# Editing an antibody Fv against a putative restriction endonuclease domain

The surface covered by this binder was a patch of strands and loops, with a helix at one edge, on a putative restriction endonuclease domain-containing protein from Cyanophyceae. Its strands exposed aromatic and aliphatic side chains, while its loops were rich in glutamate.

Target sequence: MPDWTIEILSPGQSYTEVVKNILHCLSHGTQMGWLIDPAEQLVFVYCPNQSTAFYEEMEAKLPVPDFAEAFDLTVKELFAWLKE

Starting Fv: VH: QVQLTESGPGLVAPSQSLSITCTVSGFSLTDYSVHWVRQPPGKGLEWLVVIFTSGFAIYNSALKSRLSISKDNSKSQVFLKMNSLQTDDTAMYYCARFKGKEYWGQGTTLTVSS VL: DIELTQSPATLSVTPGDSVSLSCRASQSVGSYLHWYQQKSHESPRLLIKYASQLVSGIPSRFSGSGSGTDFTLSINSVETEDFGMYFCQQRNRTPYTFGGGTKLEIK

Structure prediction before any mutation:
């Protein structure tokens, strides 16, 4: 299982289906999951034994796993990259 | 001009249900999420729920079994329903937009009393 | 749920005094901590977002600092319109939670 799983929601795709996959990874050793919703410009963040977090504000810094702690990315920067 | 306005029944008996409506103007519910927050008299604030543009929602887990949220994009309205009301649900109920510039409604008072 | 403990419960000051309000989280919230002002019979007003970012239109006498579990709102030279309630809010994890508040009142 990956330490960090990243899922990007496709148009028309159910949140529930993607969340189930992320939760499955978390139950098998994954440290963090991101569900990126490009239409809403929103990132949900899932961690083991923690409630859901979400980041919708452009200046919000996105949480990253401990091994990537030097990585500094905002919601705005993420979605600017994805437009490329 | 961005505005959120709450409306509701005011007074409700225990064990009944309520529906509070947030009517928005100056922005579209297809572009912004809406949050609900309540404040009991003389007390702090309690976050209840967010509804996203897709209609997906995240509830405060302490209230999840009693809350439901929906919206009508064409009417610019968000609906908060709460079941099994008790006197400690008495509070000012606010809807708010947090994304971008933050706006709050003026709130509507709910009193749960026999 | 992440608890936020605000202290002191009440601050009594004279206009012109400088003050600091404390907010402590039961676990780290990183920098996902916001500050609100609320006057009687009004909706909350956002002052500071992300621990230290002053909201547009808020006077520069307000400032915020801290990260992790310990946060401070400072008001340099309190003005008469500053009296009211102050709440901290965390947005690190759902449910979003608020502190119990600090009342800033005239001495």
């Amino acid at each position: 299982m990956p330490d960090w799983t990243i899922e990007i929601l496709s148009p028309g795709q159910s949140y529930t289906e993607v969340v189930k996959n992320i939760l499955h990874c978390l139950s098998h050793g994954t440290q963090m999951g991101w569900l990126i919703d490009p239409a809403e410009q929103l990132v949900f963040v899932y961690c083991p034994n923690q409630s859901t977090a979400f980041y919708e504000e452009m200046e919000a810094k996105l949480p990253v796993p401990d091994f990537a702690e030097a990585f500094d990315l905002t919601v705005k920067e993420l979605f600017a990259w994805l437009k490329e | 001009q961005v505005q959120l306005t709450e409306s509701g029944p005011g007074l409700v008996a225990p064990s009944q249900s309520l529906s509070i409506t947030c009517t928005v103007s100056g922005f579209s519910l297809t572009d912004y999420s809406v949050h609900w927050v309540r404040q009991p008299p003389g007390k702090g604030l309690e976050w209840l729920v967010v509804i996203f543009t897709s209609g997906f929602a995240i509830y405060n887990s302490a209230l999840k079994s009693r809350l439901s949220i929906s919206k009508d994009n064409s009417k610019s309205q968000v609906f908060l329903k709460m079941n099994s009301l008790q006197t400690d649900d008495t509070a000012m109920y606010y809807c708010a937009r947090f994304k971008g510039k933050e706006y709050w409604g003026q709130g509507t008072t709910l009193t749960v009393s026999s | 749920d992440i608890e936020l403990t605000q202290s002191p419960a009440t601050l009594s000051v004279t206009p012109g005094d400088s003050v600091s309000l404390s907010c402590r989280a039961s676990q780290s919230v990183g920098s996902y901590l916001h500050w609100y002002q609320q006057k009687s019979h009004e909706s909350p007003r956002l002052l500071i977002k992300y621990a230290s970012q002053l909201v547009s239109g808020i006077p520069s006498r307000f400032s915020g600092s801290g990260s992790g579990t310990d946060f401070t709102l400072s008001i340099n030279s309190v003005e008469t319109e500053d009296f009211g309630m102050y709440f901290c809010q965390q947005r690190n994890r759902t449910p979003y939670t608020f502190g119990g508040g600090t009342k800033l009142e005239i001495k």

All structures and binding effects described here were computed, so however reasonable they seem, they remain predictions. The prefixes H: and L: mark the binder's heavy and light chains, and unprefixed residues belong to the target. Numbering runs sequentially along each chain rather than following an antibody scheme.

In the starting model, both chains gathered around Phe54. CDR-H2 also covered Tyr15, Glu40, Leu42 and Phe44, while the light chain followed the stretch from Gln50 to Lys61. Each step edited the current lead, the best design up to that point, and was judged against it.

## Step 1: H:Ser33→Gly

H:Ser33, in CDR-H1, formed a hydrogen bond with Glu56. Replacing it with glycine left predicted binding about the same, and the edit was not kept. Glycine only grazed Glu40. The lost bond may have been dispensable because H:His35 also bonded to Glu56.

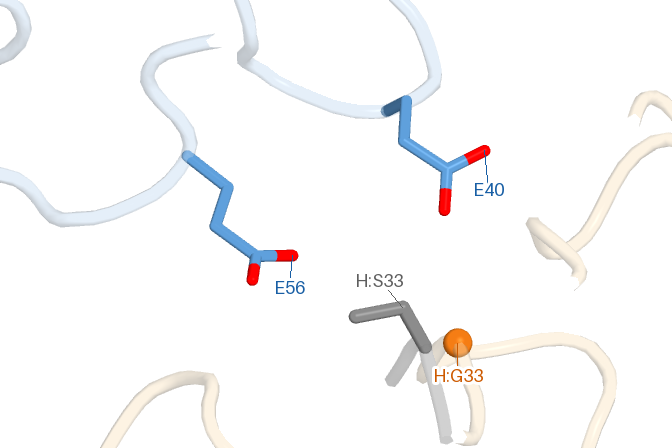
H:Ser33→Gly is shown with the old side chain in gray, the new residue in orange, and the target's Glu40 and Glu56 in blue. These views use one predicted model apiece and draw its polar contacts as dashes; the text follows the consensus of the predictions, so the two can differ.

## Step 2: L:Gln53→Thr

L:Gln53, in CDR-L2, made only glancing contact with Glu59. Threonine was computed to be neutral, so the current lead stood. The shorter side chain had no lasting contact with the target, suggesting that glutamine had contributed little.

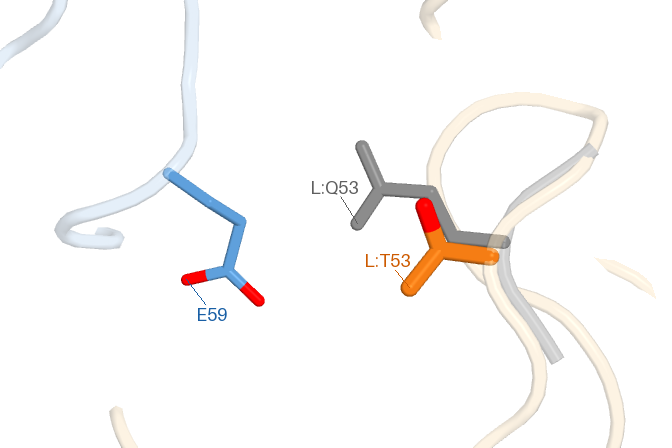
L:Gln53→Thr is shown beside the target's Glu59.

## Step 3: H:Ile58→Val

In CDR-H2, H:Ile58 rested against Phe44 and Phe54. The valine variant was predicted to bind more tightly and became the current lead. Valine, one carbon smaller, still met Phe44 but no longer reached Phe54. Losing a contact does not explain a gain, although a smaller side chain may have eased crowding beside these rings.

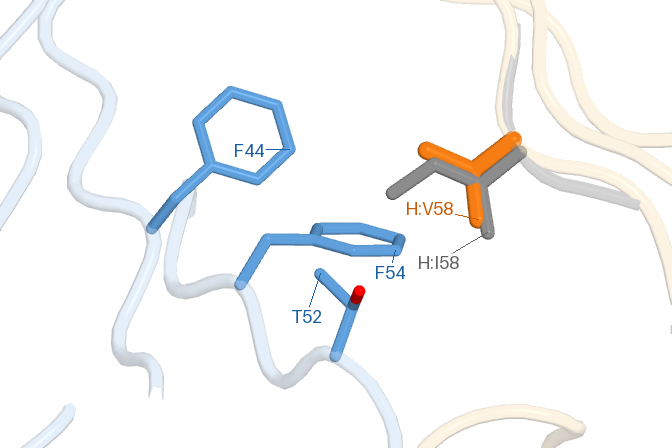
H:Ile58→Val is shown with the target's Phe44, Thr52 and Phe54.

## Step 4: L:Thr94→Tyr

L:Thr94, in CDR-L3, hydrogen-bonded through its backbone to Ser51 and to the backbone of Thr52. Its side chain also bonded to the Thr52 backbone and lay against Phe54. Tyrosine was predicted to destabilize the complex greatly and was discarded. The variant could not be placed reliably on the target, so its contacts were unknown. A large ring probably did not fit where the two backbones ran so close.

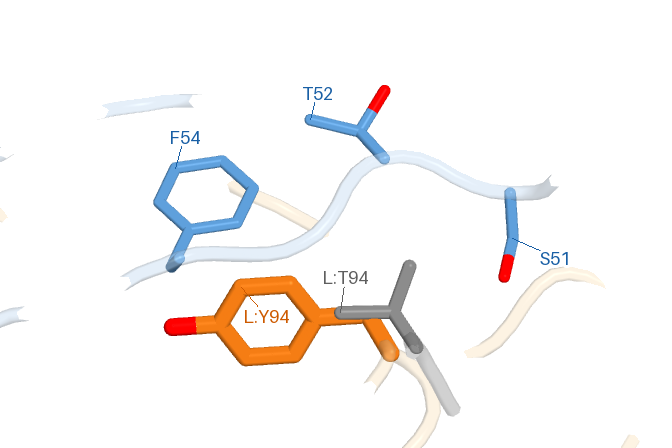
L:Thr94→Tyr is shown with the target's Ser51, Thr52 and Phe54.

## Step 5: H:Lys99→Tyr

From CDR-H3, H:Lys99 donated a hydrogen bond to the backbone of Glu40 and leaned on Glu56. The tyrosine variant underperformed in silico by a wide margin, and lysine stayed. The modelled arrangement was too uncertain to reveal new contacts. A flexible, positively charged side chain plausibly suited this acidic region far better than a rigid, neutral ring.

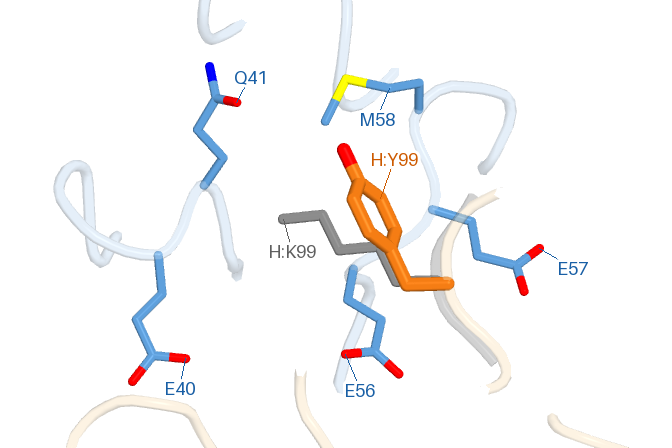
H:Lys99→Tyr is shown among the target's Glu40, Gln41, Glu56, Glu57 and Met58.

## Step 6: L:Gln53→Arg

L:Gln53, which just brushed Glu59, was next replaced by arginine. The variant was predicted to bind about as tightly as the current lead and was set aside. Arginine settled against Glu59 without forming a salt bridge. Opposite charges often gain little when water screens them, which may have been the case here.

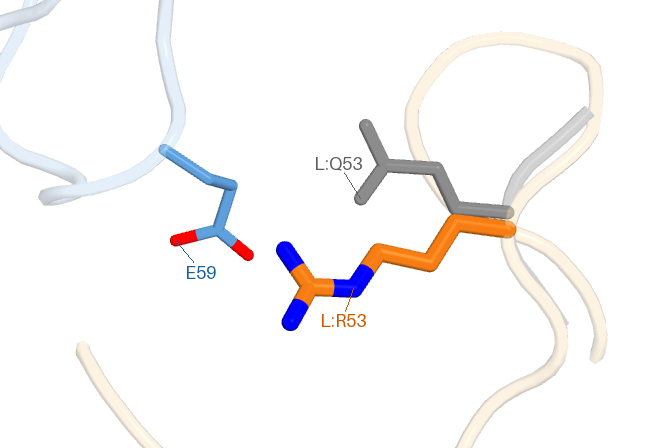
L:Gln53→Arg is shown beside the target's Glu59.

## Step 7: L:Asn92→Ala

L:Asn92, in CDR-L3, used its backbone to hydrogen-bond with Tyr55. Alanine was computed to be favorable and joined H:Val58 in the current lead. The backbone bond survived, while neighboring L:Arg93 lost its packing against Ala53. These contacts did not account for the gain. Possibly the edit removed a polar amide that had been shedding water without finding a partner on the target.

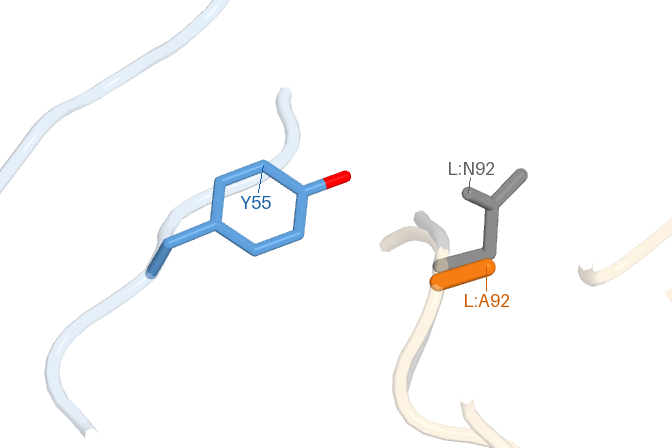
L:Asn92→Ala is shown next to the target's Tyr55.

## Step 8: L:Thr94→Val

L:Thr94 still bonded to Ser51 and Thr52 and touched Phe54. Valine, which has a methyl in place of threonine's hydroxyl, performed on a par with it in silico and was not adopted. The hydroxyl's bond vanished, but the backbone bonds held and valine packed against Thr52 and Phe54. Elsewhere, the H:Ser54 backbone gained a hydrogen bond to Glu40. Taken with the tyrosine result, this suggested that compact shape mattered more here than polarity.

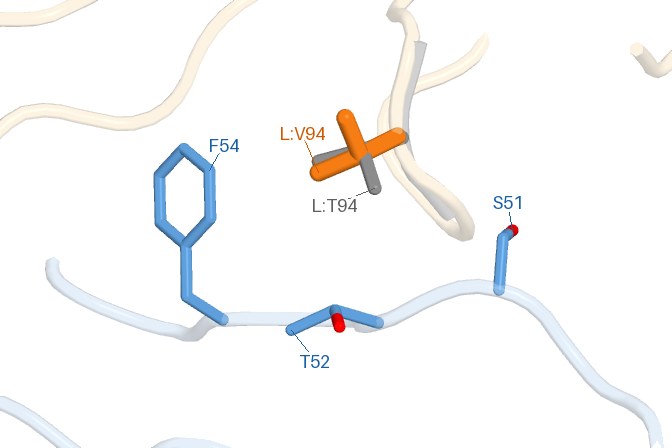
L:Thr94→Val is shown with the target's Ser51, Thr52 and Phe54.

## Step 9: L:Tyr50→Leu

In CDR-L2, L:Tyr50 hydrogen-bonded to Glu57 and lay across Glu57, Glu59 and Ala60. Leucine was predicted neither to stabilize nor to destabilize the complex appreciably, so tyrosine remained. Leucine touched only Glu59 and Ala60, but the framework residue L:Lys49 gained a salt bridge to Glu57, which may have offset the loss.

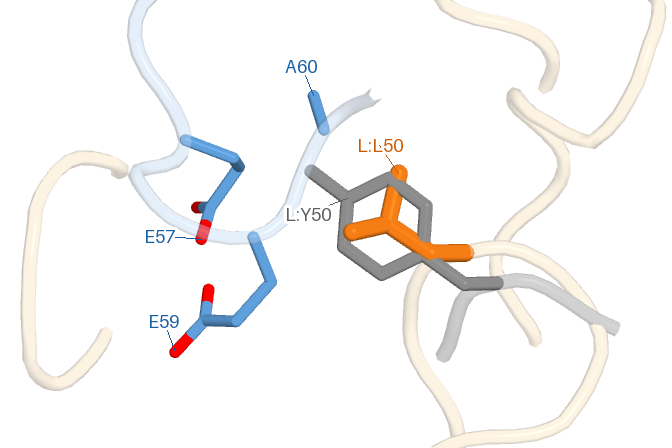
L:Tyr50→Leu is shown with the target's Glu57, Glu59 and Ala60.

## Step 10: L:Arg93→Phe

In the current lead, L:Arg93 of CDR-L3 rested on Gln50. With phenylalanine there, the Fv was predicted to bind more weakly, and the edit was dropped. The ring contacted both Gln50 and Ser51, so lack of contact was not the explanation. A rigid aromatic group may have been a poor match for this polar loop.

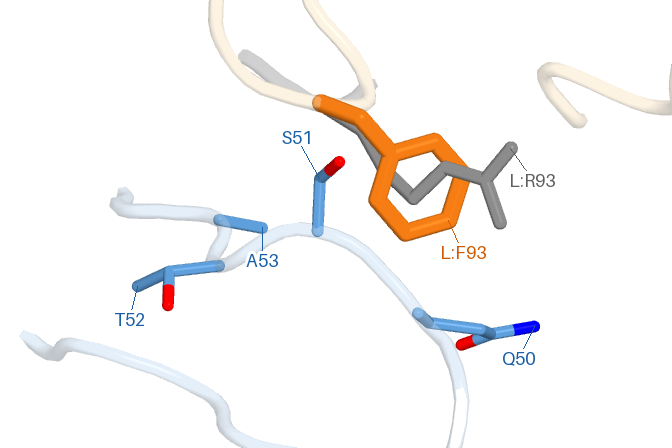
L:Arg93→Phe is shown along the target's Gln50, Ser51, Thr52 and Ala53.

## Step 11: L:Arg93→Gly

This edit removed the L:Arg93 side chain that lay against Gln50. It was computed to be unfavorable, and arginine stayed. Glycine made only faint contact with Ala53. The likely costs were lost packing and a looser backbone between L:Ala92 and L:Thr94, both of which held the target through backbone bonds.

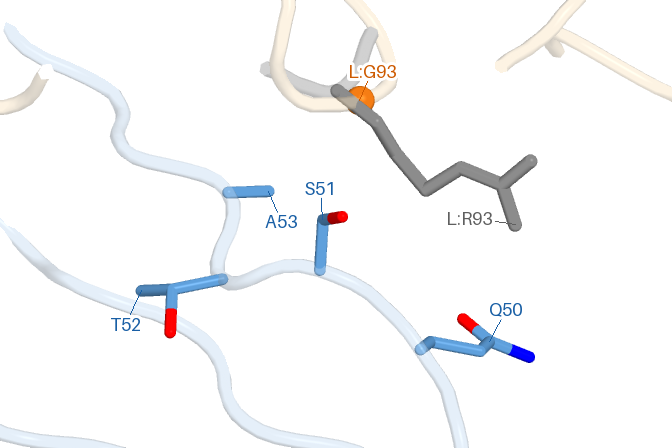
L:Arg93→Gly is shown along the target's Gln50, Ser51, Thr52 and Ala53.

## Step 12: H:Thr53→Asp

H:Thr53, in CDR-H2, sat against Glu40 and hydrogen-bonded to it through both backbone and side chain. Aspartate was predicted to destabilize the complex and was not kept. It retained the packing and backbone bond, but replaced a hydrogen-bond donor with a negative charge close to Glu40. H:Phe52 also lost contact with that glutamate. Repulsion and the lost contacts probably outweighed the new hydrogen bonds that H:Ser54 made to Glu40.

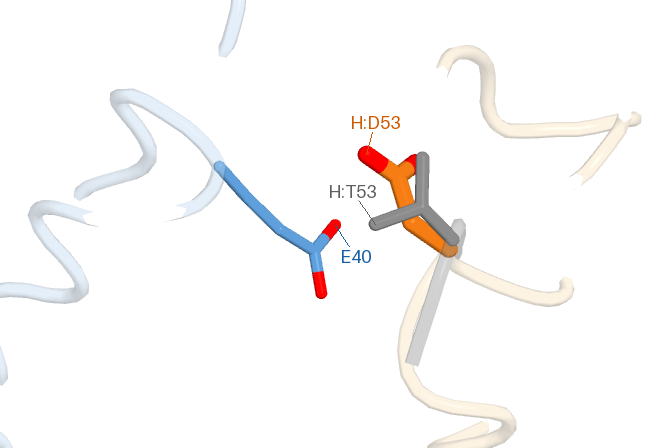
H:Thr53→Asp is shown beside the target's Glu40.

## Step 13: L:Tyr32→His

L:Tyr32, in CDR-L1, packed against Tyr55 and hydrogen-bonded to the backbone of Lys61. The histidine variant outperformed the current lead in silico and took its place. Histidine preserved both interactions and added packing against Ala60 and Lys61. Its smaller ring apparently nestled closer to the loop while still offering a polar group to the backbone.

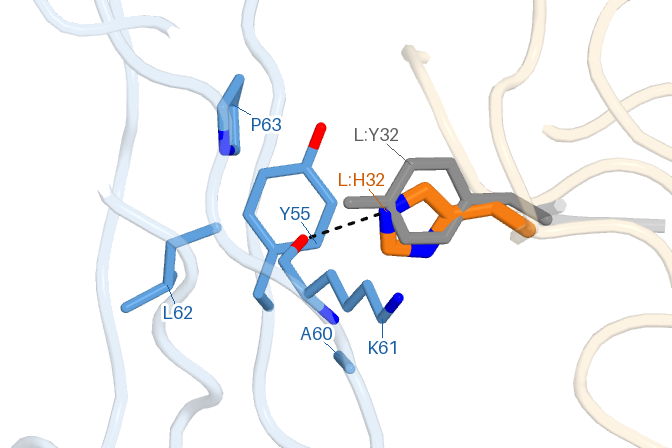
L:Tyr32→His is shown with the target's Tyr55, Ala60, Lys61, Leu62 and Pro63.

## Step 14: L:Ser31→Asp

Also in CDR-L1, L:Ser31 scarcely reached Lys61. Aspartate made no clear difference to computed binding and was left out. It packed against Lys61, and elsewhere H:Val58 gained contact with Phe54. No salt bridge to the lysine appeared, which may explain why the complementary charge brought no advantage.

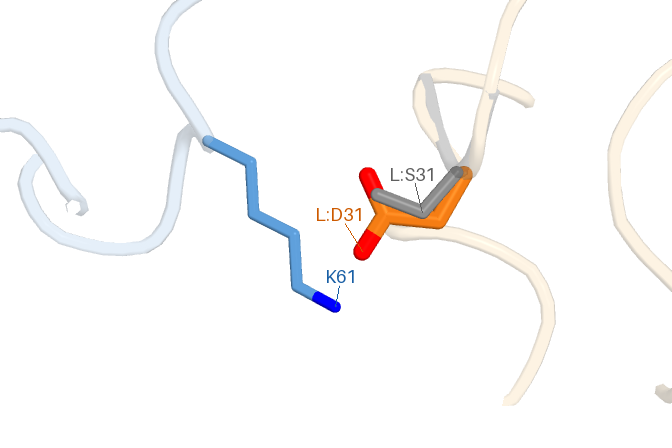
L:Ser31→Asp is shown next to the target's Lys61.

## Step 15: H:Thr53→Ser

H:Thr53, packed against and hydrogen-bonded to Glu40, was trimmed to serine. Predicted affinity was essentially unchanged, and threonine remained. Serine lost the packing but kept the backbone and side-chain bonds. Read alongside the aspartate result, this pointed to the neutral hydroxyl as the useful feature, with the methyl optional.

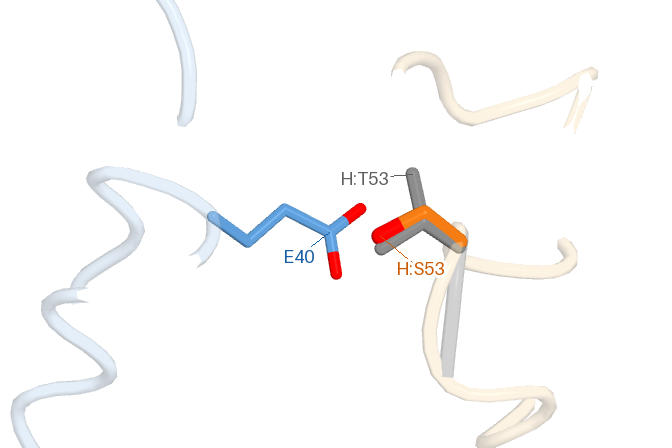
H:Thr53→Ser is shown beside the target's Glu40.

## Step 16: L:Arg93→Leu

In the current lead, L:Arg93 now lay against Gln50 and Ser51, hydrogen-bonding to Gln50 and to the Ser51 backbone. Leucine was computed to be about neutral and was not carried forward. It retained only the packing on Gln50. Since glycine and phenylalanine had fared worse, albeit in an earlier lead, arginine's aliphatic stem seemed to matter more than its charged tip.

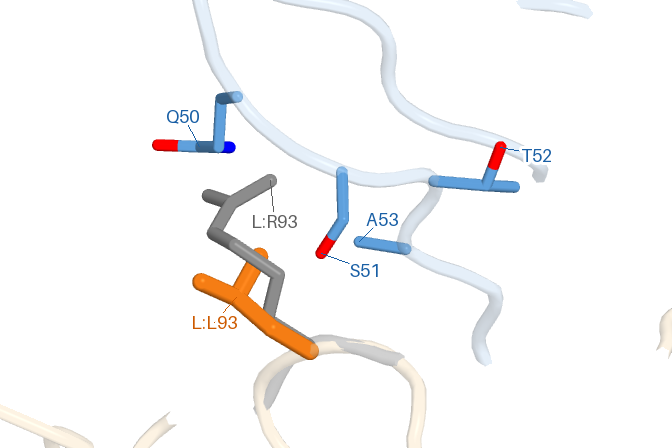
L:Arg93→Leu is shown along the target's Gln50, Ser51, Thr52 and Ala53.

## The final design: H:Ile58→Val, L:Asn92→Ala and L:Tyr32→His

The best design combined the edits from steps 3, 7 and 13, and was predicted to bind far more tightly than the starting Fv.

Final Fv: VH: QVQLTESGPGLVAPSQSLSITCTVSGFSLTDYSVHWVRQPPGKGLEWLVVIFTSGFAVYNSALKSRLSISKDNSKSQVFLKMNSLQTDDTAMYYCARFKGKEYWGQGTTLTVSS VL: DIELTQSPATLSVTPGDSVSLSCRASQSVGSHLHWYQQKSHESPRLLIKYASQLVSGIPSRFSGSGSGTDFTLSINSVETEDFGMYFCQQRARTPYTFGGGTKLEIK

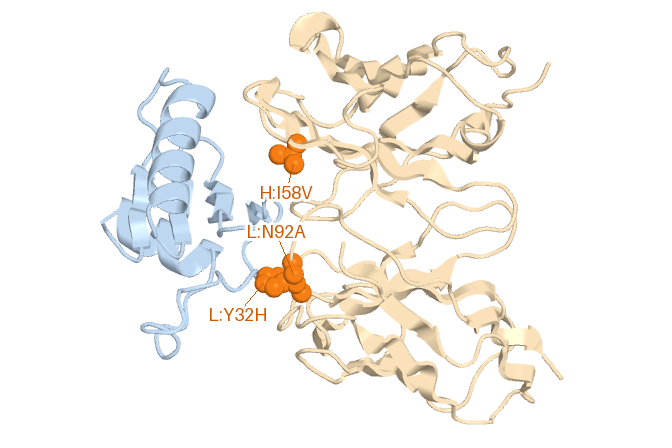
The whole final complex is shown with the target in pale blue, the binder in pale orange, and the side chains of H:Val58, L:His32 and L:Ala92 as orange spheres.

## What this target wants from a binder

The predictions favored a binder that covered the exposed strands with aromatic and aliphatic side chains. H:His35, H:Val50, H:Phe52 and L:Tyr96 surrounded Phe54, while H:Phe56 covered Tyr15 and Phe44. These positions were never edited, so their importance rested on contacts alone, as did that of the salt bridges from L:Lys49 to Glu59 and from L:Arg91 to Glu57.

Near Glu40, the predictions favored lysine at H:99 and a small hydroxyl side chain at H:53. Along CDR-L3, where backbone hydrogen bonds held the target, they favored alanine at L:92, arginine or leucine at L:93, and compact threonine or valine at L:94. Modestly smaller side chains were also preferred at H:58 (valine) and L:32 (histidine), whereas complementary charges at L:31 and L:53 added nothing clear.

The choices to avoid, according to the predictions, were a negative charge at H:53, glycine or phenylalanine at L:93 and, above all, a bulky tyrosine at L:94 or H:99.